Engineer: How does a small protein hold on to a helical surface where oily side chains lie among charged and polar ones? It has to cover the former without stranding the latter. Our target is a putative PIN-family toxin from a toxin-antitoxin system of Clostridia.

Target sequence: MIVIADTNVFIDAIFHNDKDCMEILKREHKKELSFVMSNEMSEELLKTVFLHAIFLGCKLQDFQQPFSKIARALRRTIPFEPSVKLYICKDPCDNMFLECAVDYNVEYIISSDKDLLEISGKIKTKNKQNINILSPYDFINKHNLLKLKQRFR

Starting minibinder, 86 residues: MLNYKVQFRGRKINSSEEPYEIKGKGVKLEQDGKPLELILNLDKDKLTEEQRKKVDEYLELIEKEGNPDLIIKIVTEEEMEKLLNQ

A model of the two together, with the target as the first chain:
């Protein structure tokens, strides 16, 4: 399954031990999920990781592993440069996720951002599929329920 | 979850702390095994002394130990503008 993950999915998994975000990254590592990312999304992610290191007041040796994990995850992503521009969200950084989903025909965006979540089901891909924007918790629960139904058949 | 976003050039960021601007050049994603490169222009005048110390400590650690997956370079504003115009 090809998905788009908000920057905070990576941050919460790696720096905040969020169990649902960690499971999403685990499924990507197992190739059950694949992330599509633009250069702009990848830049924001690396900048955000570096700013975390500076502003958290933690020992910088504790960030060598997170940086390596992020860099390796970025190499596994599907690179894509959207050709569409959208002005739906007030924050231009949120529009970059929508642009990629619309242009790559991605059905799921995983984000805890309320501005993105409010847009769920209101925007379609180029091939007319609804774009579902789900929190990490809701995404994992949806795909856990599908696995349970398959087991009982 | 952090309760802030950092402003990159031309964007507003919501935070419980005062906004703070960092410029950055894009990272090239390559499959040839080379480290990813992140190039930053930090406005050190807007950093606290503790934050500047953390930046210097991290740069020193990178020089001594290296990171096989990621290179971080700190450039001047003039150097960054040259990079962005090419």
């Amino acid at each position: 399954m090809i998905v788009i993950a908000d920057t905070n999915v990576f941050i919460d998994a790696i720096f905040h031990n969020d169990k649902d975000c960690m499971e999403i990254l685990k499924r990507e590592h197992k190739k059950e999920l694949s992330f599509v990312m633009s250069n702009e999304m990848s830049e924001e992610l690396l900048k955000t990781v570096f700013l975390h290191a500076i502003f958290l007041g933690c020992k910088l040796q504790d960030f060598q592993q997170p940086f390596s994990k992020i860099a390796r995850a970025l190499r596994r992503t599907i690179p894509f440069e959207p050709s569409v521009k959208l002005y739906i969200c007030k924050d231009p950084c949120d529009n970059m996720f929508l642009e990629c989903a619309v242009d790559y025909n991605v059905e799921y965006i995983i984000s805890s951002d309320k501005d993105l979540l409010e847009i769920s089901g209101k925007i379609k891909t180029k091939n007319k599929q609804n774009i579902n924007i789900l929190s990490p918790y809701d995404f994992i629960n949806k795909h856990n329920l599908l696995k349970l139904k398959q087991r009982f058949r | 979850m952090l309760n802030y976003k950092v402003q990159f050039r031309g964007r507003k960021i919501n935070s419980s702390e005062e906004p703070y601007e960092i410029k950055g050049k894009g990272v090239k994603l390559e499959q040839d095994g080379k480290p990813l490169e992140l190039i930053l222009n930090l406005d050190k005048d807007k950093l606290t002394e503790e934050q500047r110390k953390k930046v210097d400590e991290y740069l020193e650690l990178i020089e001594k130990e290296g990171n096989p997956d990621l290179i971080i370079k700190i450039v001047t504003e003039e150097e960054m503008e040259k990079l962005l115009n090419q």

Analyst: All structures and binding effects here are computed, and none is measured. The starting binder has no reliable placement on the target, so its residues have no contacts to describe. It is our baseline until a design outranks it.

Engineer: Should the binder bind worse with tryptophan in place of Phe8 and histidine in place of Val27, both in loops, and arginine in place of Gly26 in the first strand?

Analyst: No, predicted binding is about the same. Placement remains uncertain, and the baseline stays.

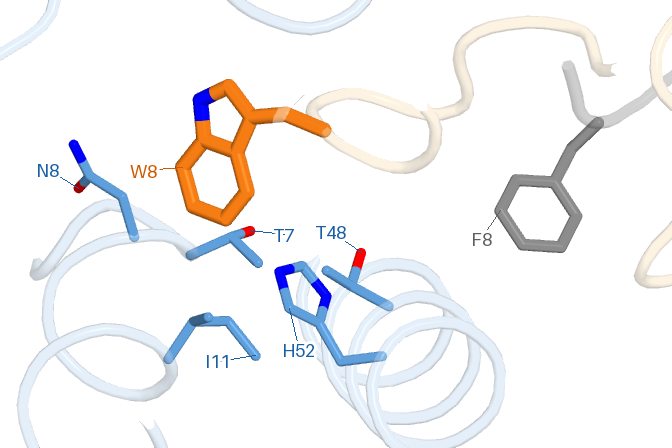
Tryptophan (orange) in place of Phe8 (gray, old binder overlaid on the new pose), with target Thr7, Thr48 and His52 (blue). Dashes in these pictures mark polar contacts in a single prediction; the text goes by what most predictions agree on, which may be fewer bonds.

Engineer: Are two loop mutations, phenylalanine in place of Tyr20 and serine in place of Asn67, bad news for binding?

Analyst: Yes, the prediction is worse. One removes a hydroxyl and the other shortens a polar side chain, but no dependable contacts explain the loss.

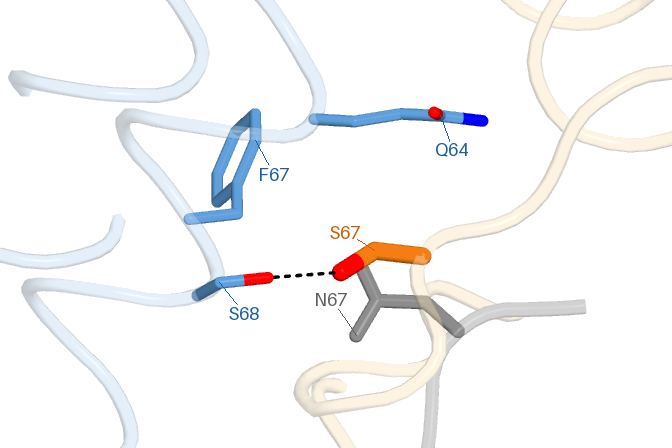
Serine in place of Asn67, with target Gln64, Phe67 and Ser68.

Engineer: Does glutamate in place of Lys54 in the first helix, with arginine in place of Asn67, make association less stable?

Analyst: Yes, modelled association is less stable. Both mutations alter charge, but without a settled pose the cause is unclear.

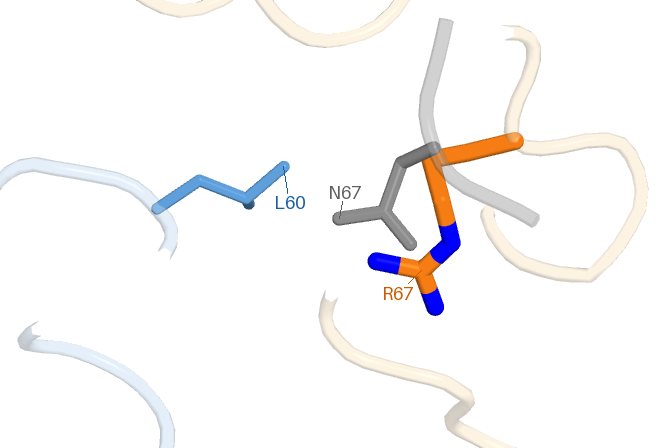
Arginine in place of Asn67, overlaid, with target Leu60.

Engineer: Tell me if binding is compromised by glutamate in place of Leu40 in the second strand and isoleucine in place of Glu57 in the first helix.

Analyst: It is, by prediction. Charging a hydrophobic strand position might disturb the fold, though neither mutation is isolated.

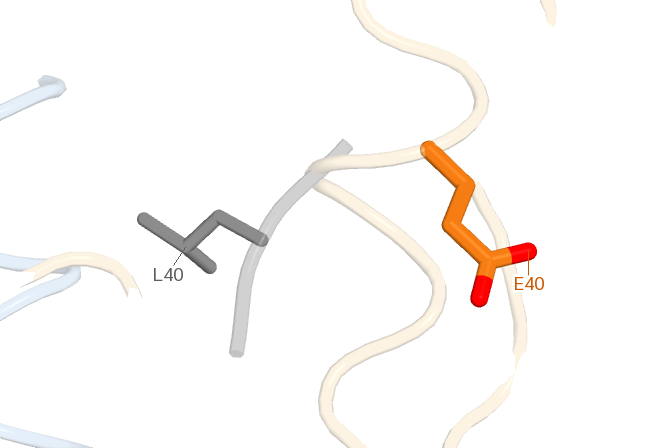
Glutamate in place of Leu40, overlaid, with no target residue near enough to draw.

Engineer: Should we expect worse binding with valine in place of Lys5 and alanine in place of Leu42, both in loops?

Analyst: Yes, it is expected to trail the baseline. Both side chains shrink, but no trustworthy interface shows why that matters.

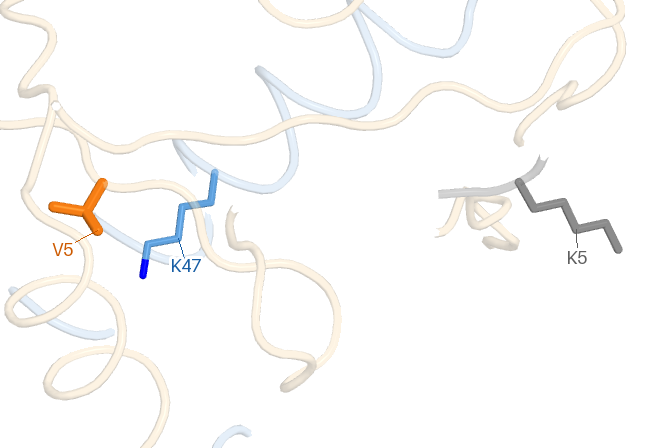
Valine in place of Lys5, overlaid, with target Lys47.

Engineer: Is it bad news to put lysine in place of Glu57 and leucine in place of Tyr58 in the first helix, with valine in place of Ile72 in the third strand?

Analyst: Yes, predicted binding falls. Lost hydrophobic bulk could contribute, although the pose is still unresolved.

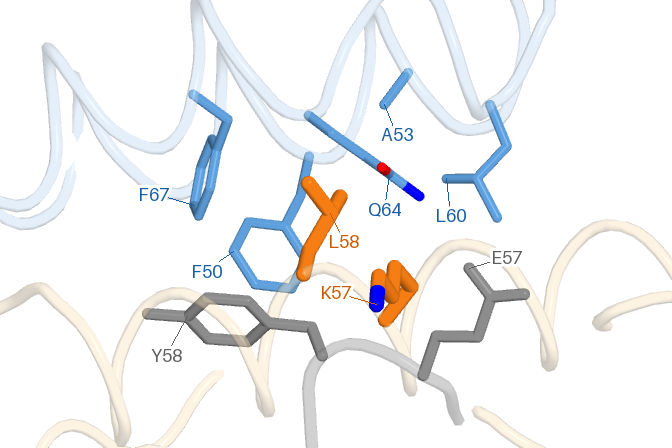
Leucine in place of Tyr58 and lysine in place of Glu57, overlaid, with target Phe50, Leu60 and Phe67.

Engineer: Is association less stable with leucine in place of Met1 at the terminus, plus proline in place of Leu70 and tyrosine in place of Ile74 in the third strand?

Analyst: Yes, computed stability drops. There are no reliable contacts to consult, but proline lacks the backbone hydrogen used in strand pairing.

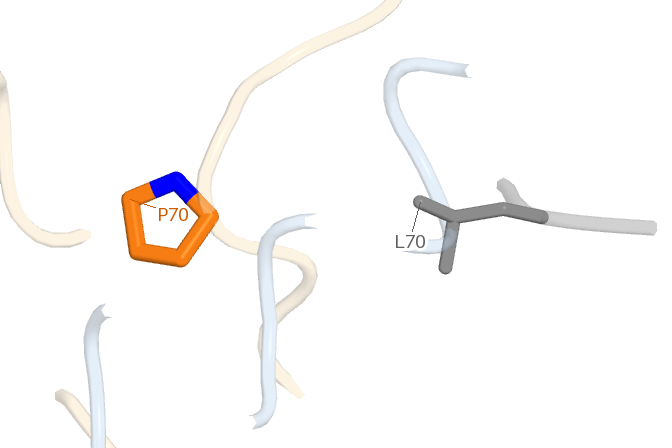
Proline in place of Leu70, overlaid, with no target residue near enough to draw.

Engineer: Tell me if leucine in place of Tyr4 in a loop and tyrosine in place of Lys25 in the first strand compromise binding.

Analyst: They are predicted to, for reasons the uncertain placement leaves open. The starting sequence remains the baseline.

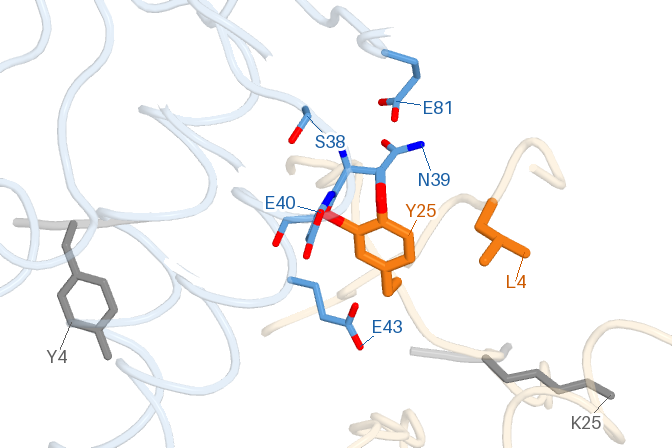
Tyrosine in place of Lys25 and leucine in place of Tyr4, overlaid, with target Asn39, Glu40 and Glu43.

Engineer: Should serine in place of Gly24 in the first strand and arginine in place of Lys54 make binding worse?

Analyst: No, predicted binding is far better, and a well-defined pose appears. Ser24 rests against target Glu43 and hydrogen-bonds to it. Arg54 hydrogen-bonds to the backbone of target Ile54 and touches target Gly57. Serine may steady the strand, while arginine may suit the exposed carbonyls at a target helix end. Either could be responsible, and both carry forward.

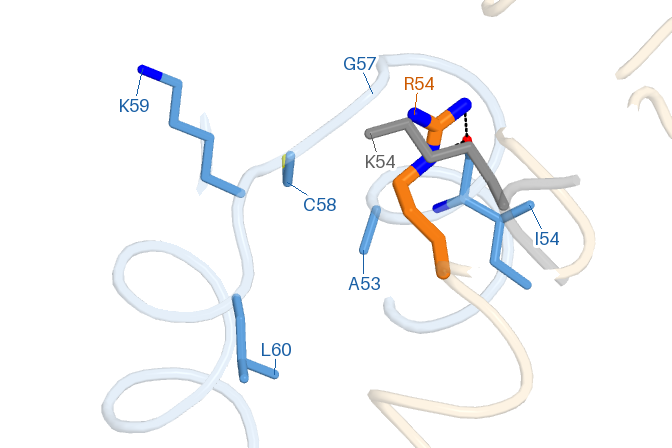
Arginine in place of Lys54, with target Ala53, Ile54, Gly57 and Cys58.

Engineer: Binder Phe8 now touches target Thr7, Glu44 and Thr48, and Val55 in the first helix touches target Ile54. Are arginine in place of Phe8 and isoleucine in place of Val55 bad news?

Analyst: Neither good nor bad, as modelled. Arg8 forms salt bridges with target Asp6 and Asp113, Ile55 meets target Phe55, and binder Arg11 pairs with target Glu44 and Asp91. These bridges may only repay the cost of taking water from the charges. The baseline stays.

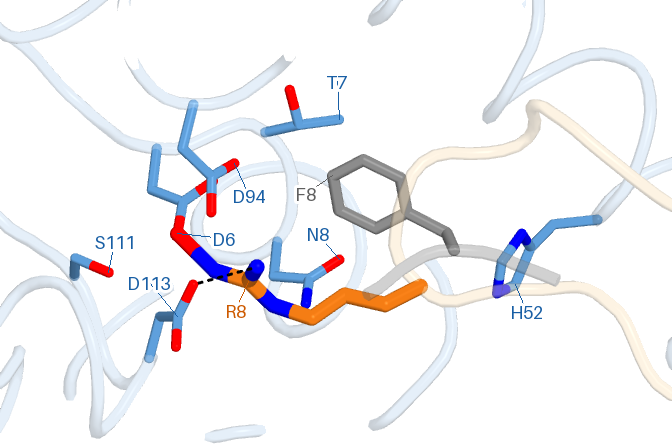
Arginine in place of Phe8, with target Asp6, Asn8 and Asp113.

Engineer: In the binder's loops, Arg9 forms salt bridges with target Asp6, Asp94 and Asp113, and Val27 lies against target Ser42, Glu43 and Leu46. Do lysine in place of Arg9 and glycine in place of Val27 destabilize association?

Analyst: No, predicted association becomes more stable, and both join the baseline. Lys9 gives up those bridges and touches target Cys93. The Gly27 backbone hydrogen-bonds to target Ser42, and neighbouring Lys28 reaches target Asn39. Glycine may let the loop approach more closely, though its effect isn't isolated.

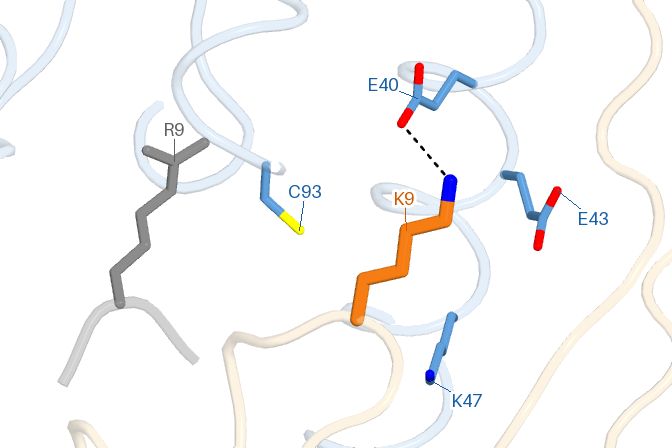
Lysine in place of Arg9, overlaid, with target Glu40, Glu43, Lys47 and Cys93.

Engineer: Binder loop residues Arg11 and Glu30 make no lasting target contact. Tell me if phenylalanine in place of Arg11 and proline in place of Glu30 compromise binding.

Analyst: Yes, computed binding suffers. Phe11 gains target Leu51, Pro30 gains target Arg75, and binder Asn67 settles against target Gln64, so the contacts don't explain the decline.

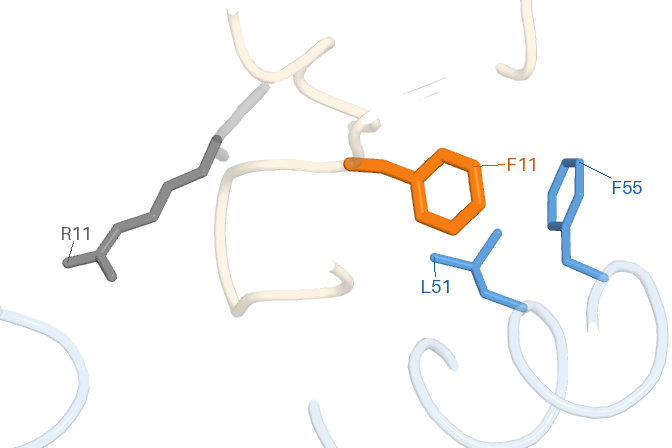
Phenylalanine in place of Arg11, overlaid, with target Leu51 and Phe55.

Engineer: Leu36 in the binder's second strand touches target Leu46, Ala71, Leu74 and Arg75, and Leu61 in its first helix touches target Gln64. Should isoleucine in place of Leu36, tyrosine in place of Leu61 and phenylalanine in place of Arg11 worsen binding?

Analyst: No, the prediction roughly matches the baseline, which stays. Ile36 keeps only target Leu74, while Tyr61 adds target Leu60 and Phe11 finds target Phe55. Gains and losses may cancel.

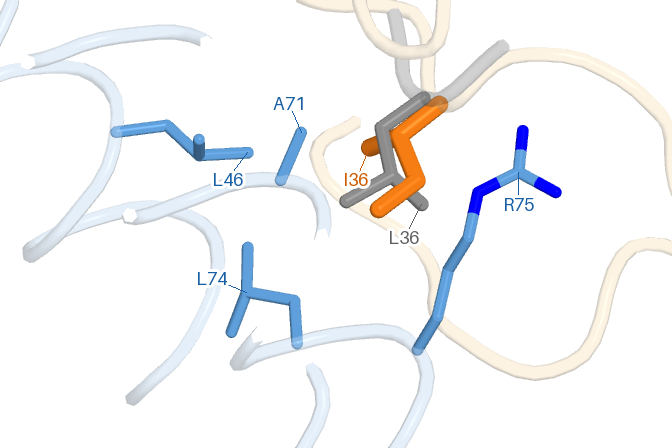
Isoleucine in place of Leu36, with target Leu46, Ala71, Leu74 and Arg75.

Engineer: Leu38, also in the second strand, sits against target Leu46 and Lys47. Is valine in place of Leu38, with histidine in place of Arg11, bad news?

Analyst: Yes, predicted binding is far worse. The binder shifts, Val38 loses target Lys47, binder Leu61 leaves target Gln64, and His11 only grazes target Glu44. Valine may be too short here, though histidine could share the blame.

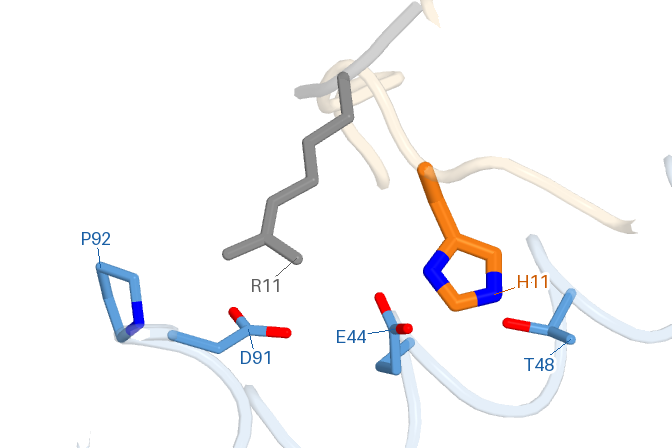
Histidine in place of Arg11, with target Glu44, Thr48, Asp91 and Pro92.

Engineer: Binder loop residue Ile13 touches target Leu51 and Phe55, Gly26 skims target Asn39 and Glu43, and Met80 in the second helix has no persistent contact. Do proline in place of Ile13, arginine in place of Gly26 and tyrosine in place of Met80 make association less stable?

Analyst: No, modelled association is more stable, and all three enter the baseline. Arg26 hydrogen-bonds to target Asn39 and Ser42, lies along target Glu43 and Leu46, and bonds to that glutamate through its own backbone. The pose shifts, costing binder Ser24 and Gly27 their earlier hydrogen bonds but bringing Phe8 onto target Phe55. Pro13 and Tyr80 make no steady contact, so arginine seems the likeliest contributor, although indirect effects are possible.

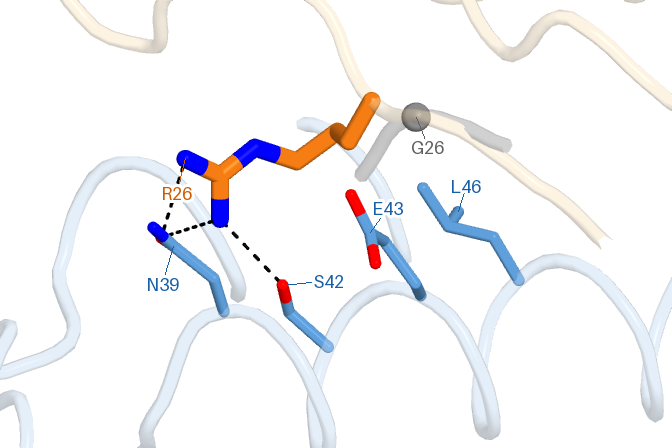
Arginine in place of Gly26, with target Asn39, Ser42, Glu43 and Leu46.

Engineer: Arg26 holds that network, and binder Asn67 hydrogen-bonds to target Gln64 and Ser68. Tell me if glycine in place of Arg26 and serine in place of Asn67 compromise binding.

Analyst: Yes, severely, in the prediction. The binder moves, Gly26 retains only the backbone bond to target Glu43, and Ser67 just brushes target Ser68 and Ala71. Weakening two polar anchors together probably accounts for it.

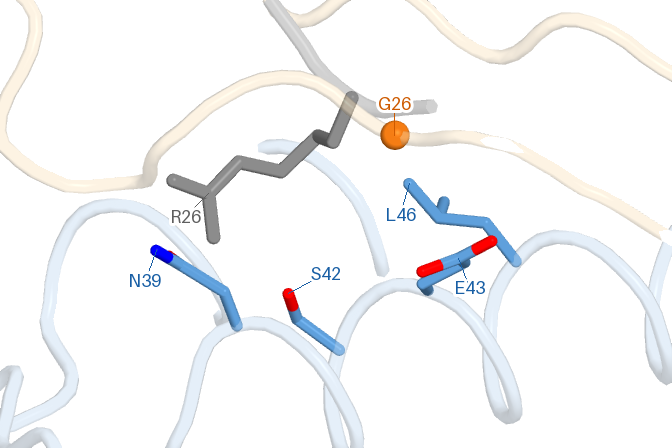
Glycine in place of Arg26, with target Asn39, Ser42, Glu43 and Leu46.

Engineer: Binder Leu61 touches target Leu60, Gln61 and Gln64, and Ile74 touches target Phe50. Should tyrosine in place of Leu61 and valine in place of Ile74, again with glycine in place of Arg26, bind worse?

Analyst: Yes, far worse than the baseline, by prediction. In a shifted pose, Tyr61 still meets target Leu60 and Gln61, and Val74 keeps target Phe50, but Gly26 hardly reaches target Glu43. That points toward the missing arginine.

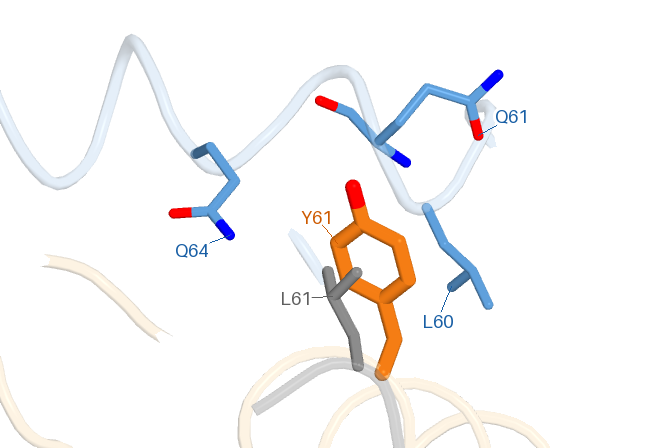
Tyrosine in place of Leu61, with target Leu60, Gln61 and Gln64.

Engineer: Is glycine in place of Arg26 bad news alongside phenylalanine in place of Arg11, which still lacks a steady partner?

Analyst: Yes, expected binding is far worse, and no reliable pose survives. Every design removing Arg26 falls sharply, suggesting this baseline depends on it, though it is never removed alone.

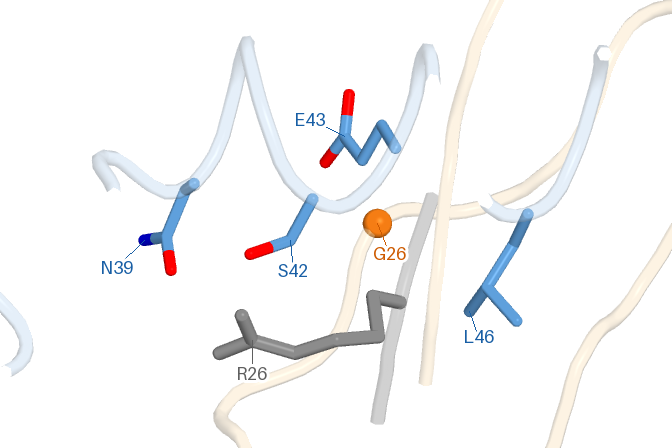
Glycine in place of Arg26, with target Asn39, Ser42, Glu43 and Leu46.

Engineer: Binder Tyr58 rests on target Phe50 and Ile54. Does alanine in place of Tyr58, with phenylalanine in place of Arg11, make association less stable?

Analyst: Yes, far less stable as computed, and placement becomes uncertain. Alanine probably cannot cover the hydrophobic patch as the ring does. Phe11 appears in an earlier neutral design, but also in both that lose the pose, so it may contribute.

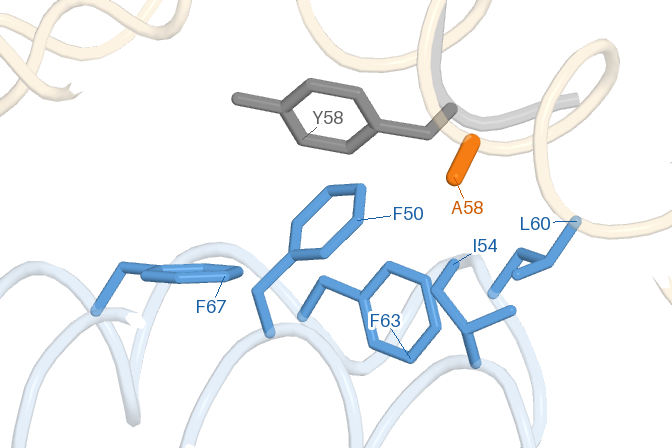
Alanine in place of Tyr58, with target Phe50, Ile54, Leu60, Phe63 and Phe67.

Engineer: Which design is best overall?

Analyst: The one carrying Lys9, Pro13, Ser24, Arg26, Gly27, Arg54 and Tyr80. It is predicted to bind far better than the start, with a confidently modelled interface.

Its sequence: MLNYKVQFKGRKPNSSEEPYEIKSKRGKLEQDGKPLELILNLDKDKLTEEQRKRVDEYLELIEKEGNPDLIIKIVTEEEYEKLLNQ

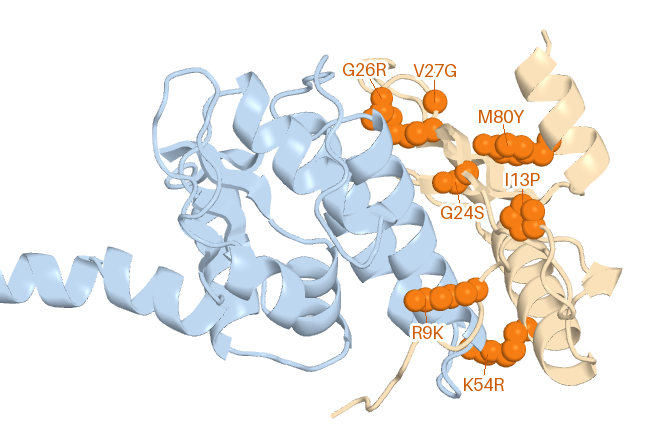
The final complex, with the target pale blue, the binder pale orange and side chains that differ from the start as orange spheres.

Engineer: What does this target want from a binder?

Analyst: The predictions favor a hydrophobic centre with polar anchors around it. Binder Tyr58 covers target Phe50 and Ile54, while binder Leu38, Leu40, Leu70, Ile72 and Ile74 together cover target Leu46, Phe50 and Phe67.

At the edges, they favor long hydrogen-bond donors: Arg26 for target Asn39 and Ser42, and Arg54 for the target backbone at Ala53, Ile54 and Cys58. Small residues at binder positions 24 and 27 accompany the gains. Binder Asn67 offers an amide to target Gln64 and Ser68, and binder Asp69 pairs with target Arg72.

The predictions discourage trimming binder Arg26, Leu38, Tyr58 or Asn67, and show no net reward for extra salt bridges from position 8 or an aromatic at position 11. Because the mutations all come in groups, each preference remains an inference.